Researcher: The target is the fluoride-specific ion channel FluC from Arsenicicoccus: MRLVDTLCLAVGAGLGSMVRYAVALRAPSREDLPRGAVATTAVNVTASLLIGMMLHWFVTGGLAQPLYALVGMGFAGSLGSWSPLAVGCAELVHRREWTLLATYLGGNVLGGVLAATLGWAVAGAA

The starting design is a 94-residue minibinder: HDDDDRRRRRQIEKTYEQYFKNQPFFDGTQFEINKDFEKMSIDIKDLAKKAKDNGDDDLAKEAKKKAISLLIYYHIAKLIHPLIIIKLLLKAAN

Predicted complex (target, then binder):
Amino acid sequence: MRLVDTLCLAVGAGLGSMVRYAVALRAPSREDLPRGAVATTAVNVTASLLIGMMLHWFVTGGLAQPLYALVGMGFAGSLGSWSPLAVGCAELVHRREWTLLATYLGGNVLGGVLAATLGWAVAGAA
Amino acid sequence: HDDDDRRRRRQIEKTYEQYFKNQPFFDGTQFEINKDFEKMSIDIKDLAKKAKDNGDDDLAKEAKKKAISLLIYYHIAKLIHPLIIIKLLLKAAN
Repeated sequence: MRLVDTLCLAVGAGLGSMVRYAVALRAPSREDLPRGAVATTAVNVTASLLIGMMLHWFVTGGLAQPLYALVGMGFAGSLGSWSPLAVGCAELVHRREWTLLATYLGGNVLGGVLAATLGWAVAGAA
Repeated sequence: HDDDDRRRRRQIEKTYEQYFKNQPFFDGTQFEINKDFEKMSIDIKDLAKKAKDNGDDDLAKEAKKKAISLLIYYHIAKLIHPLIIIKLLLKAAN
């Protein structure tokens, strides 16, 4: 990977992490769910949608590698970090809430895959 | 037993909060996963370009299949975060 692509990746990762953190600070909480679980899920699904779109545009030659690194793998990739998800999963394990754990973890995995596949399809239709 | 369980649970909670709370800004594991995803994306782009240049519909289908598979494996790779925490909590319960 060229120096320019690595720098774009790092800058995008910083921006994505900042947006993810800002969303987490403002997220509403539900008492029956881990802190910020709804916001975490929404951000992860959105990021996965973006990643699918970026992959399609990169693969088809519509997106230069530095921009793909900045917006796709840097920004969207860091926005969709599962560190907050892991925190929520650990909270549910601690509470022994196995049904909620399966729903939360499974929902984010399946939701992410579906959103990414949809993003790929949406980018193809454009 | 009850006192030991409460102390152990509090210790797990503190370790867990320290480990993941100190990463709210930057997730280095995710950054490495994203770097690997980009490298694999380049391989798929090269395959798709070859398919386009040669008019090879079968190769174009293969490139799309690899792209969708990459999106699926990306979400499997991200499981490292929750799996580590679950493993740590189960180990502490023993």

Where does it sit?

Modeller: Its first helix runs past target residues Val87, Ser83, Leu9, Met73 and Phe58. Its second lies against the target's Trp120, Leu55, Trp82 and Ala90. The site is largely hydrophobic, with a polar patch around target Arg20 and Ser83. All structures and binding changes here are computed, not measured.

Researcher: How do Gln30Tyr, Ile42Val and Leu89His in the binder affect recognition of the target?

Modeller: Predicted recognition suffers. In the first helix, Tyr30 trades target Ser81 for Trp82, and the shorter Val42 loses target Gln65. In the second, His89 additionally reaches target His94. No single swap can be blamed.

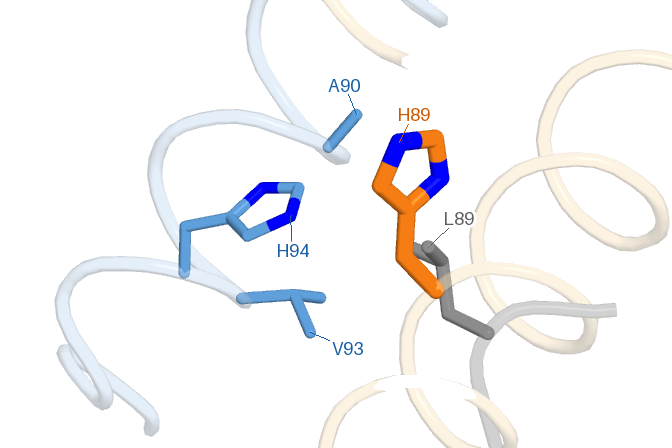
Leu89His beside target Ala90, Val93 and His94, with the old side chain gray, the new one orange and target residues blue. Dashes in these pictures mark polar contacts in a single prediction; the text goes by what most predictions agree on, which may be fewer bonds.

Researcher: Where does a design with Lys45Arg, Leu71Ser and Ile86Val land relative to the start?

Modeller: Far below it in predicted binding. Arg45 adds a hydrogen bond to target Gln65, and Val86 meets target Ala86. But Leu71, in the second helix, rests against target Gly52, Leu55 and Ala116, a patch the small, polar serine hardly reaches. Losing that hydrophobic fit is the likeliest cost.

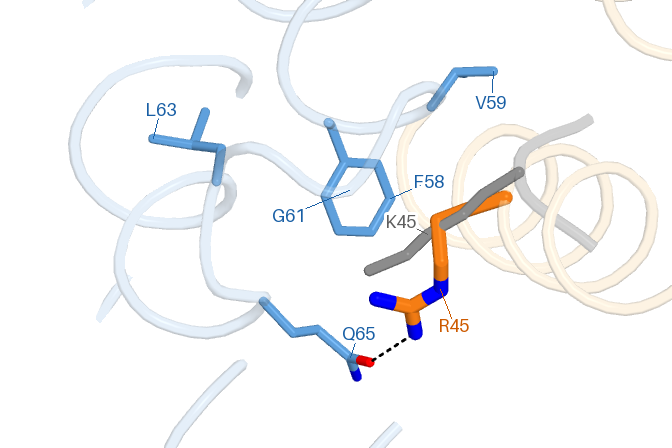
Lys45Arg with target Phe58, Val59 and Gln65.

Researcher: Is the binder worse than the start after Ile44Val?

Modeller: No, it is predicted to bind about the same. Either side chain reaches target Val59 from the first helix, so isoleucine's extra carbon seems dispensable. The start remains the best design so far.

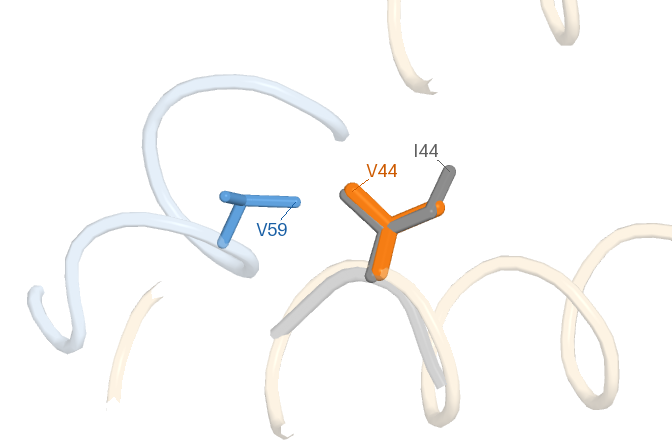
Ile44Val beside target Val59.

Researcher: What do Arg9Leu, Tyr16Arg, Phe37Tyr and Lys64Met do to recognition?

Modeller: It weakens in the prediction. Tyr37 keeps target Ile51, Leu55 and Met73, Met64 keeps target Trp120, and Leu9 loses only a glancing contact. Arg16 gives up the tyrosine's contact with target Val87 and Ala90, a nonpolar surface that probably suits a ring better than a charge.

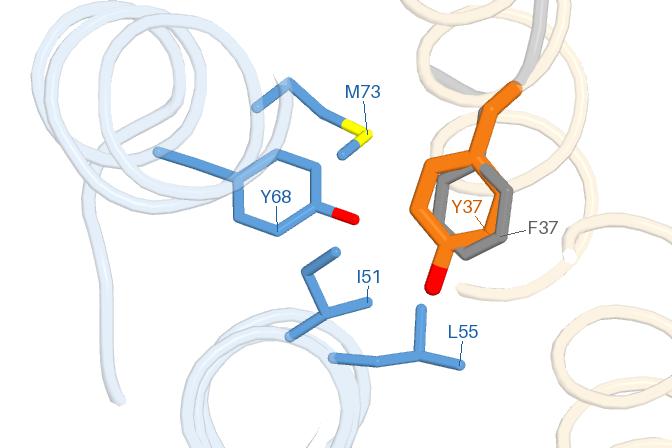
Phe37Tyr among target Ile51, Leu55, Tyr68 and Met73.

Researcher: Where do Gln23Tyr, Pro24Ile and Gln30His place the design?

Modeller: Below the start, as modelled. In the first helix, neither Tyr23 nor Ile24 holds a steady contact, and backbone hydrogen bonds from binder positions 24 and 25 to target Arg20 and Ser17 disappear. His30 shifts from target Ser81 to Trp82. Replacing proline may alter the local backbone, though that swap isn't isolated.

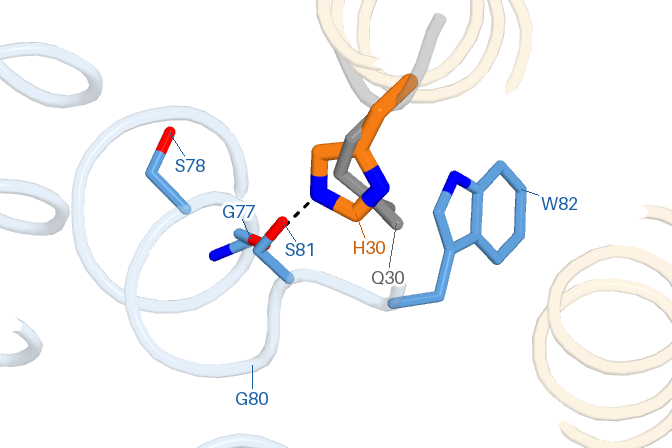
Gln30His near target Gly77, Ser81 and Trp82.

Researcher: Is binding worse with Glu13Tyr, Phe25Tyr, Gln30Arg and Lys45Val?

Modeller: Yes, it is predicted to be far worse. Originally, Phe25 meets target Ser17 and Tyr21, Gln30 meets target Ser81, and Lys45 meets target Phe58 and Val59, while Glu13 has no steady partner. The altered binder cannot be placed reliably, so its contacts offer no explanation.

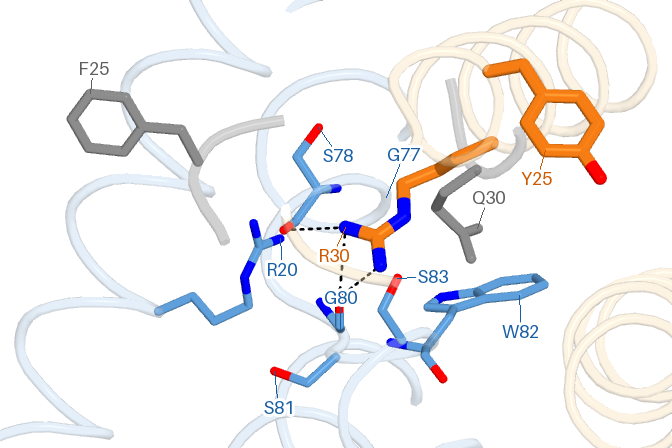
Gln30Arg and Phe25Tyr with target Arg20, Ser81, Trp82 and Ser83.

Researcher: Could you help me understand the effect of Asp27Glu, Glu38Leu and Asp46Lys?

Modeller: Predicted recognition improves, and all three first-helix swaps carry forward. Asp27 hydrogen-bonds to target Ser81 and Ser83, whereas the longer Glu27 bonds to target Ser17 and forms a salt bridge with target Arg20. Leu38 keeps target Met1, Tyr68 and Ala69, presumably without the cost of burying a charge. Position 46 has no steady contact either way. The first two swaps look useful, but their effects can't be separated.

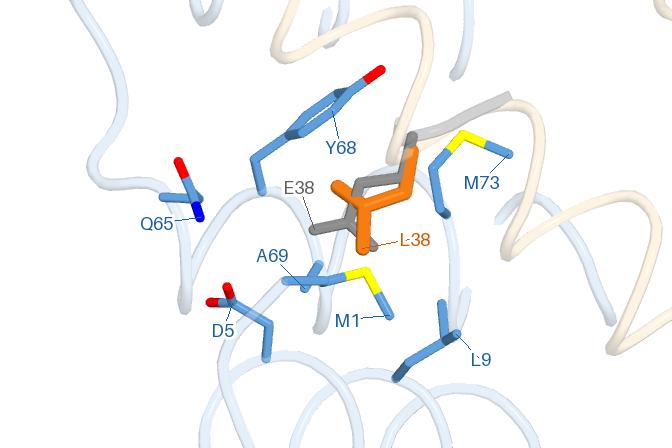
Glu38Leu among target Met1, Leu9, Tyr68, Ala69 and Met73.

Researcher: Where does Lys45Arg alone land relative to the best design so far?

Modeller: Above it in predicted binding, so it stays. Arginine keeps lysine's contact with target Phe58 and Val59 and adds hydrogen bonds to the target backbone at Phe58 and Leu63. Its broad guanidinium group probably bridges carbonyls that lysine doesn't. This suggests its companions caused the earlier drop.

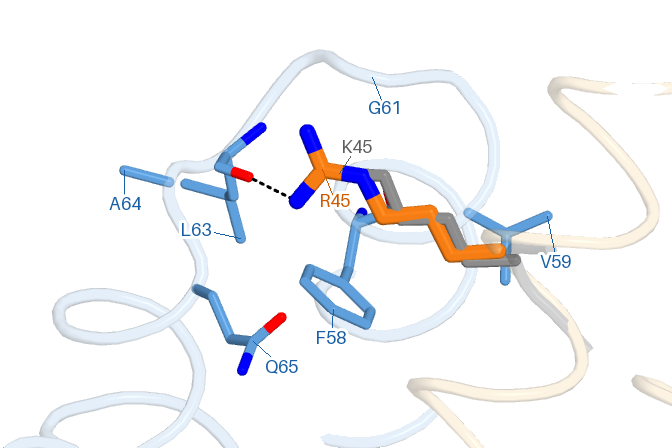
Lys45Arg beside target Phe58, Val59 and Leu63.

Researcher: Is it a worse binder after Arg8Gly, Phe31His and Asn94Ile?

Modeller: Yes, by the prediction. Phe31, midway along the first helix, covers target Leu9, Ala10 and Ala13, while the smaller, more polar histidine retains only Leu9. Gly8 and the terminal Ile94 make no lasting contact. Reduced hydrophobic cover could explain it, as could glycine loosening the helix.

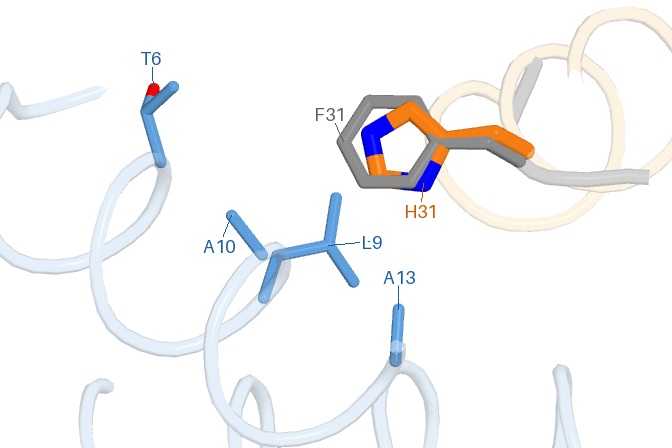
Phe31His with target Thr6, Leu9, Ala10 and Ala13.

Researcher: How does Arg8Leu alone affect recognition?

Modeller: Modelled recognition suffers. Early in the first helix, Arg8 sits near the like charge of target Arg96. Leucine removes that pairing and touches target His94, which sounds favorable, so the local contacts don't explain the result.

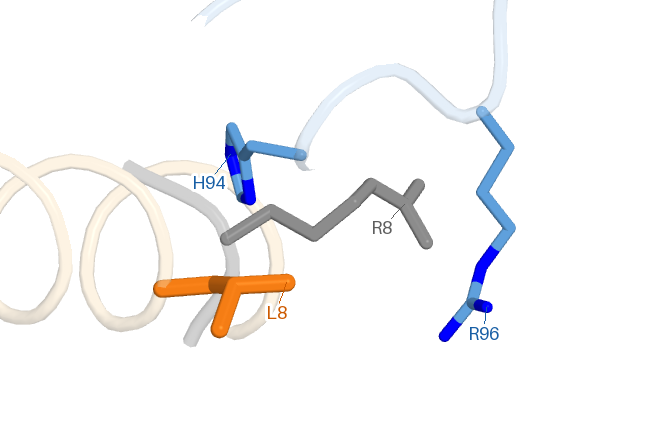
Arg8Leu near target His94 and Arg96.

Researcher: Where does Leu79Tyr land?

Modeller: Below the best design so far, as computed. Both side chains reach target Leu105 and Val109 from the second helix, but binder His75 loses target Trp82 and binder Phe37 loses target Leu55. The bulkier ring may disturb the fit elsewhere.

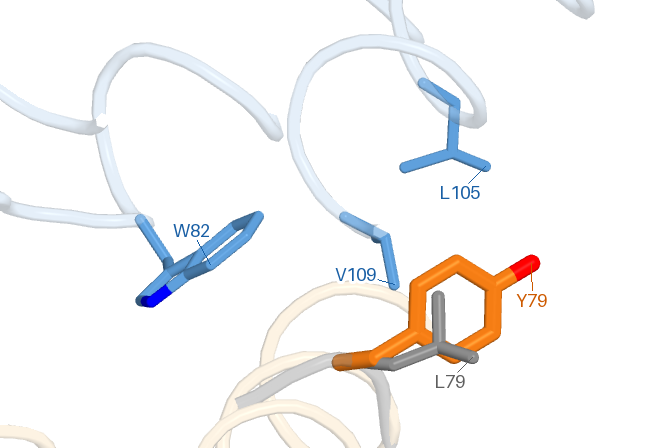
Leu79Tyr beside target Trp82, Leu105 and Val109.

Researcher: Is binding worse after Glu27Pro?

Modeller: Yes, it is expected to be far worse. Glutamate's salt bridge to target Arg20 and hydrogen bonds to target Ser17 and Tyr21 vanish, and proline finds no steady partner. Lacking a backbone amide hydrogen, it may also distort the helix.

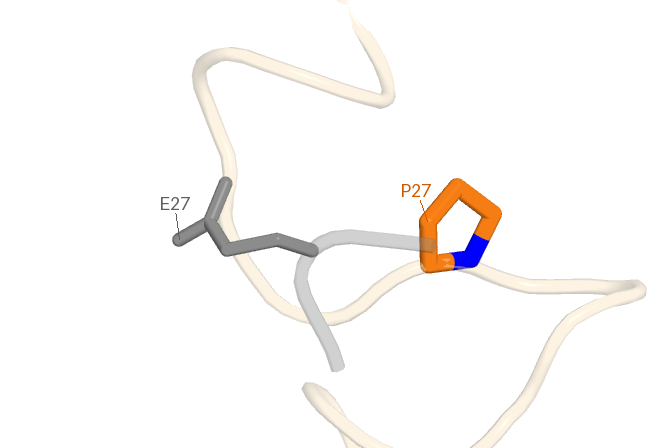
Glu27Pro, with the old binder laid onto the new pose and no target residue close enough to draw.

Researcher: What happens to recognition with Arg8Leu, Asp36Tyr, Asp43Asn and Pro82Ile?

Modeller: It improves in the prediction, and all four carry forward. In the second helix, Pro82 touches target Trp82, while Ile82 also covers target Leu85 and Ala86 and may suit a helix better. Leu8 meets target His94 and Arg95, and positions 36 and 43 stay off the interface. Since Arg8Leu alone fares worse, Ile82 is a plausible contributor, though it isn't isolated.

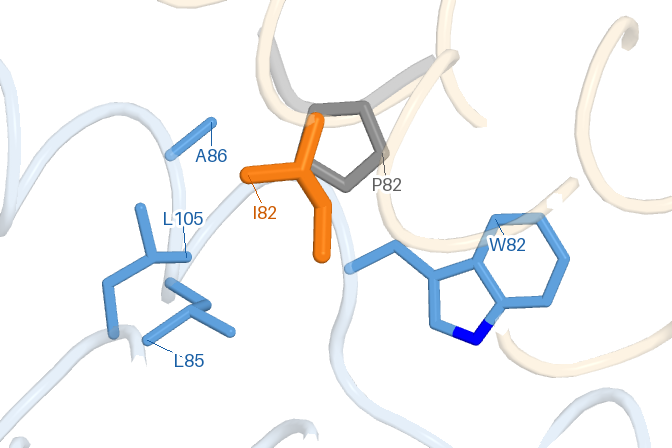
Pro82Ile among target Trp82, Leu85, Ala86 and Leu105.

Researcher: Where does Lys35Val land against that design?

Modeller: On par in predicted binding, and it isn't kept. The shorter valine, in the first helix, holds target Leu9 but lets go of target Met1, a contact that apparently matters little.

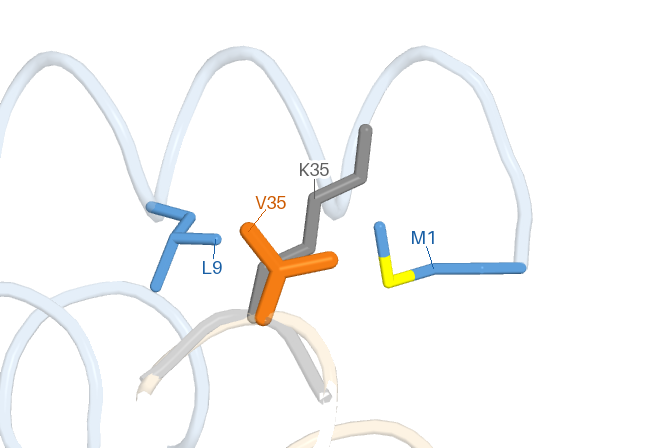
Lys35Val with target Met1 and Leu9.

Researcher: Is the binder worse with Gln11Lys, Glu27Asp, His75Gln and Ile82Ala?

Modeller: Yes, modelled binding is weaker. Lys11 leaves target His94, and Asp27 trades the salt bridge to target Arg20 for a hydrogen bond to target Ser81. In the second helix, Gln75 keeps the hydrogen bond to target Ser48 but loses the one to target Gly112's backbone, and Ala82 retains only target Trp82. Any of these could contribute.

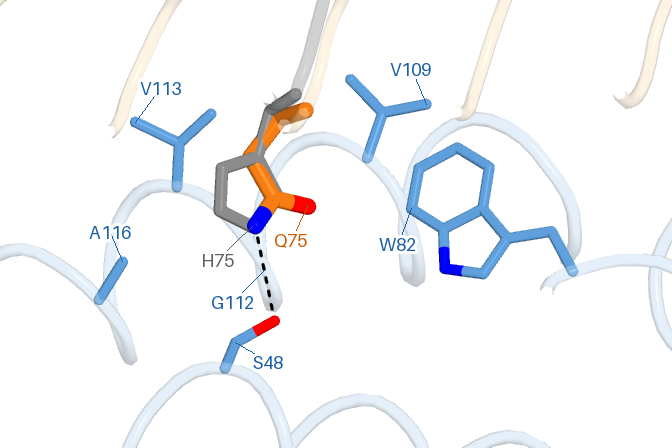
His75Gln near target Ser48, Gly112 and Val113.

Researcher: How does Ala67Phe affect recognition?

Modeller: Predicted recognition suffers. Ala67, in the second helix, sits against target Trp120. The ring goes to target Leu55 and Val59 instead, while binder Ile44 loses target Val59 and binder Leu71 loses target Ile51. It probably crowds its own neighbours.

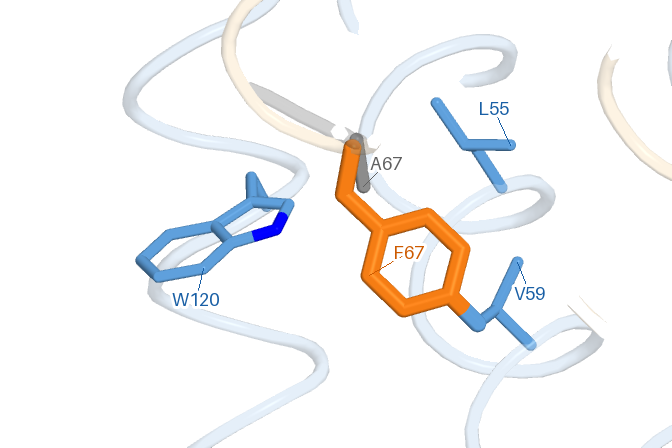
Ala67Phe with target Leu55, Val59 and Trp120.

Researcher: Where do Glu27Asp, Leu38Phe, His75Gln and Ile82Ala put the design?

Modeller: Below the best design so far, by the prediction. Phe38 keeps leucine's partners and adds target Asp5 and Gln65. The other swaps again lose the target's Arg20 salt bridge, Gly112 hydrogen bond, and Leu85 and Ala86 contacts. The larger ring apparently doesn't compensate, and its own effect is unknown.

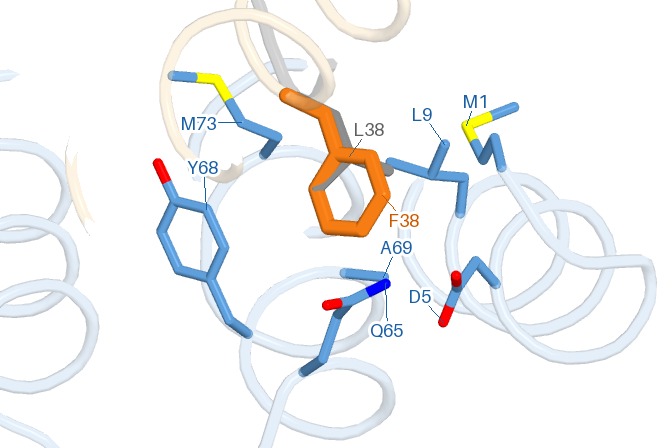
Leu38Phe among target Met1, Asp5, Leu9, Gln65 and Tyr68.

Researcher: Is binding worse after Ile12Leu, Glu27Asp, Phe31Asn and Ile82Gln?

Modeller: Yes, far worse as computed. Leu12 loses target His94 and Arg95, and Asp27 loses the salt bridge. Gln82 keeps isoleucine's partners and adds a hydrogen bond to target Ala86's backbone. Asn31 only grazes target Ala13 and Ser78, abandoning most of phenylalanine's hydrophobic patch. That echoes Phe31His and makes it the leading suspect.

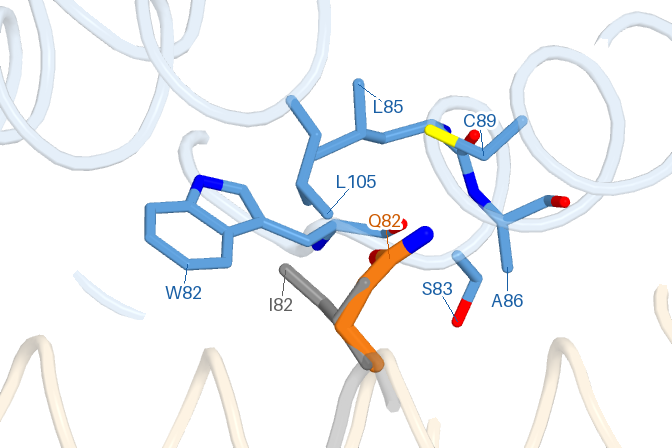
Ile82Gln beside target Trp82, Leu85 and Ala86.

Researcher: What is the effect of Thr15Lys, Glu27Asp, Arg45Lys and Ile82Ala?

Modeller: Predicted recognition looks essentially the same, and none is kept. Lys15 loses a hydrogen bond to target His94, Asp27 the salt bridge, and Lys45 the bond to target Leu63's backbone, while Ala82 merely brushes target Trp82 and Ala86. The contacts don't explain the tie. It does show that Asp27 and Ala82 can be tolerated, which shifts suspicion toward His75Gln in the designs combining those three.

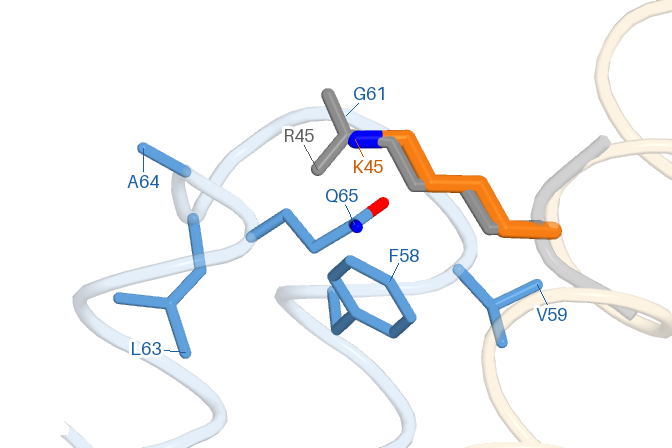
Arg45Lys with target Phe58, Val59 and Leu63.

Researcher: Which design is best overall?

Modeller: The one carrying Arg8Leu, Asp27Glu, Asp36Tyr, Glu38Leu, Asp43Asn, Lys45Arg, Asp46Lys and Pro82Ile. It is predicted to bind far better than the start, with a confidently modelled interface. Its sequence is: HDDDDRRLRRQIEKTYEQYFKNQPFFEGTQFEINKYFLKMSINIRKLAKKAKDNGDDDLAKEAKKKAISLLIYYHIAKLIHILIIIKLLLKAAN

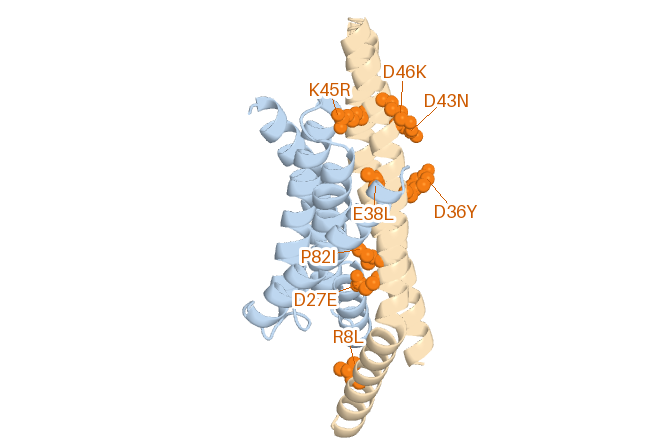
The whole final complex, with the target pale blue, the binder pale orange and side chains that differ from the start as orange spheres.

Researcher: What does this target want from a binder?

Modeller: The predictions favor hydrophobic side chains of fitting size on both helices: Phe31 against target Leu9, Ala10 and Ala13, Leu38 by target Tyr68 and Met73, Leu71 against target Leu55 and Ala116, and perhaps Ile82 over target Trp82 and Leu85. That evidence comes from combined swaps.

They also favor well-placed polar groups. The clearest is Arg45, reaching the target backbone at Leu63. Less certain are His75, bonding to target Ser48 and Gly112, and an acidic side chain at binder position 27, near target Arg20 and Ser83.

They disfavor proline at binder position 27, bulky rings at 67 and 79, and probably smaller polar residues at 31 and 71. A larger side chain seems worthwhile only where it leaves its neighbours' fit intact.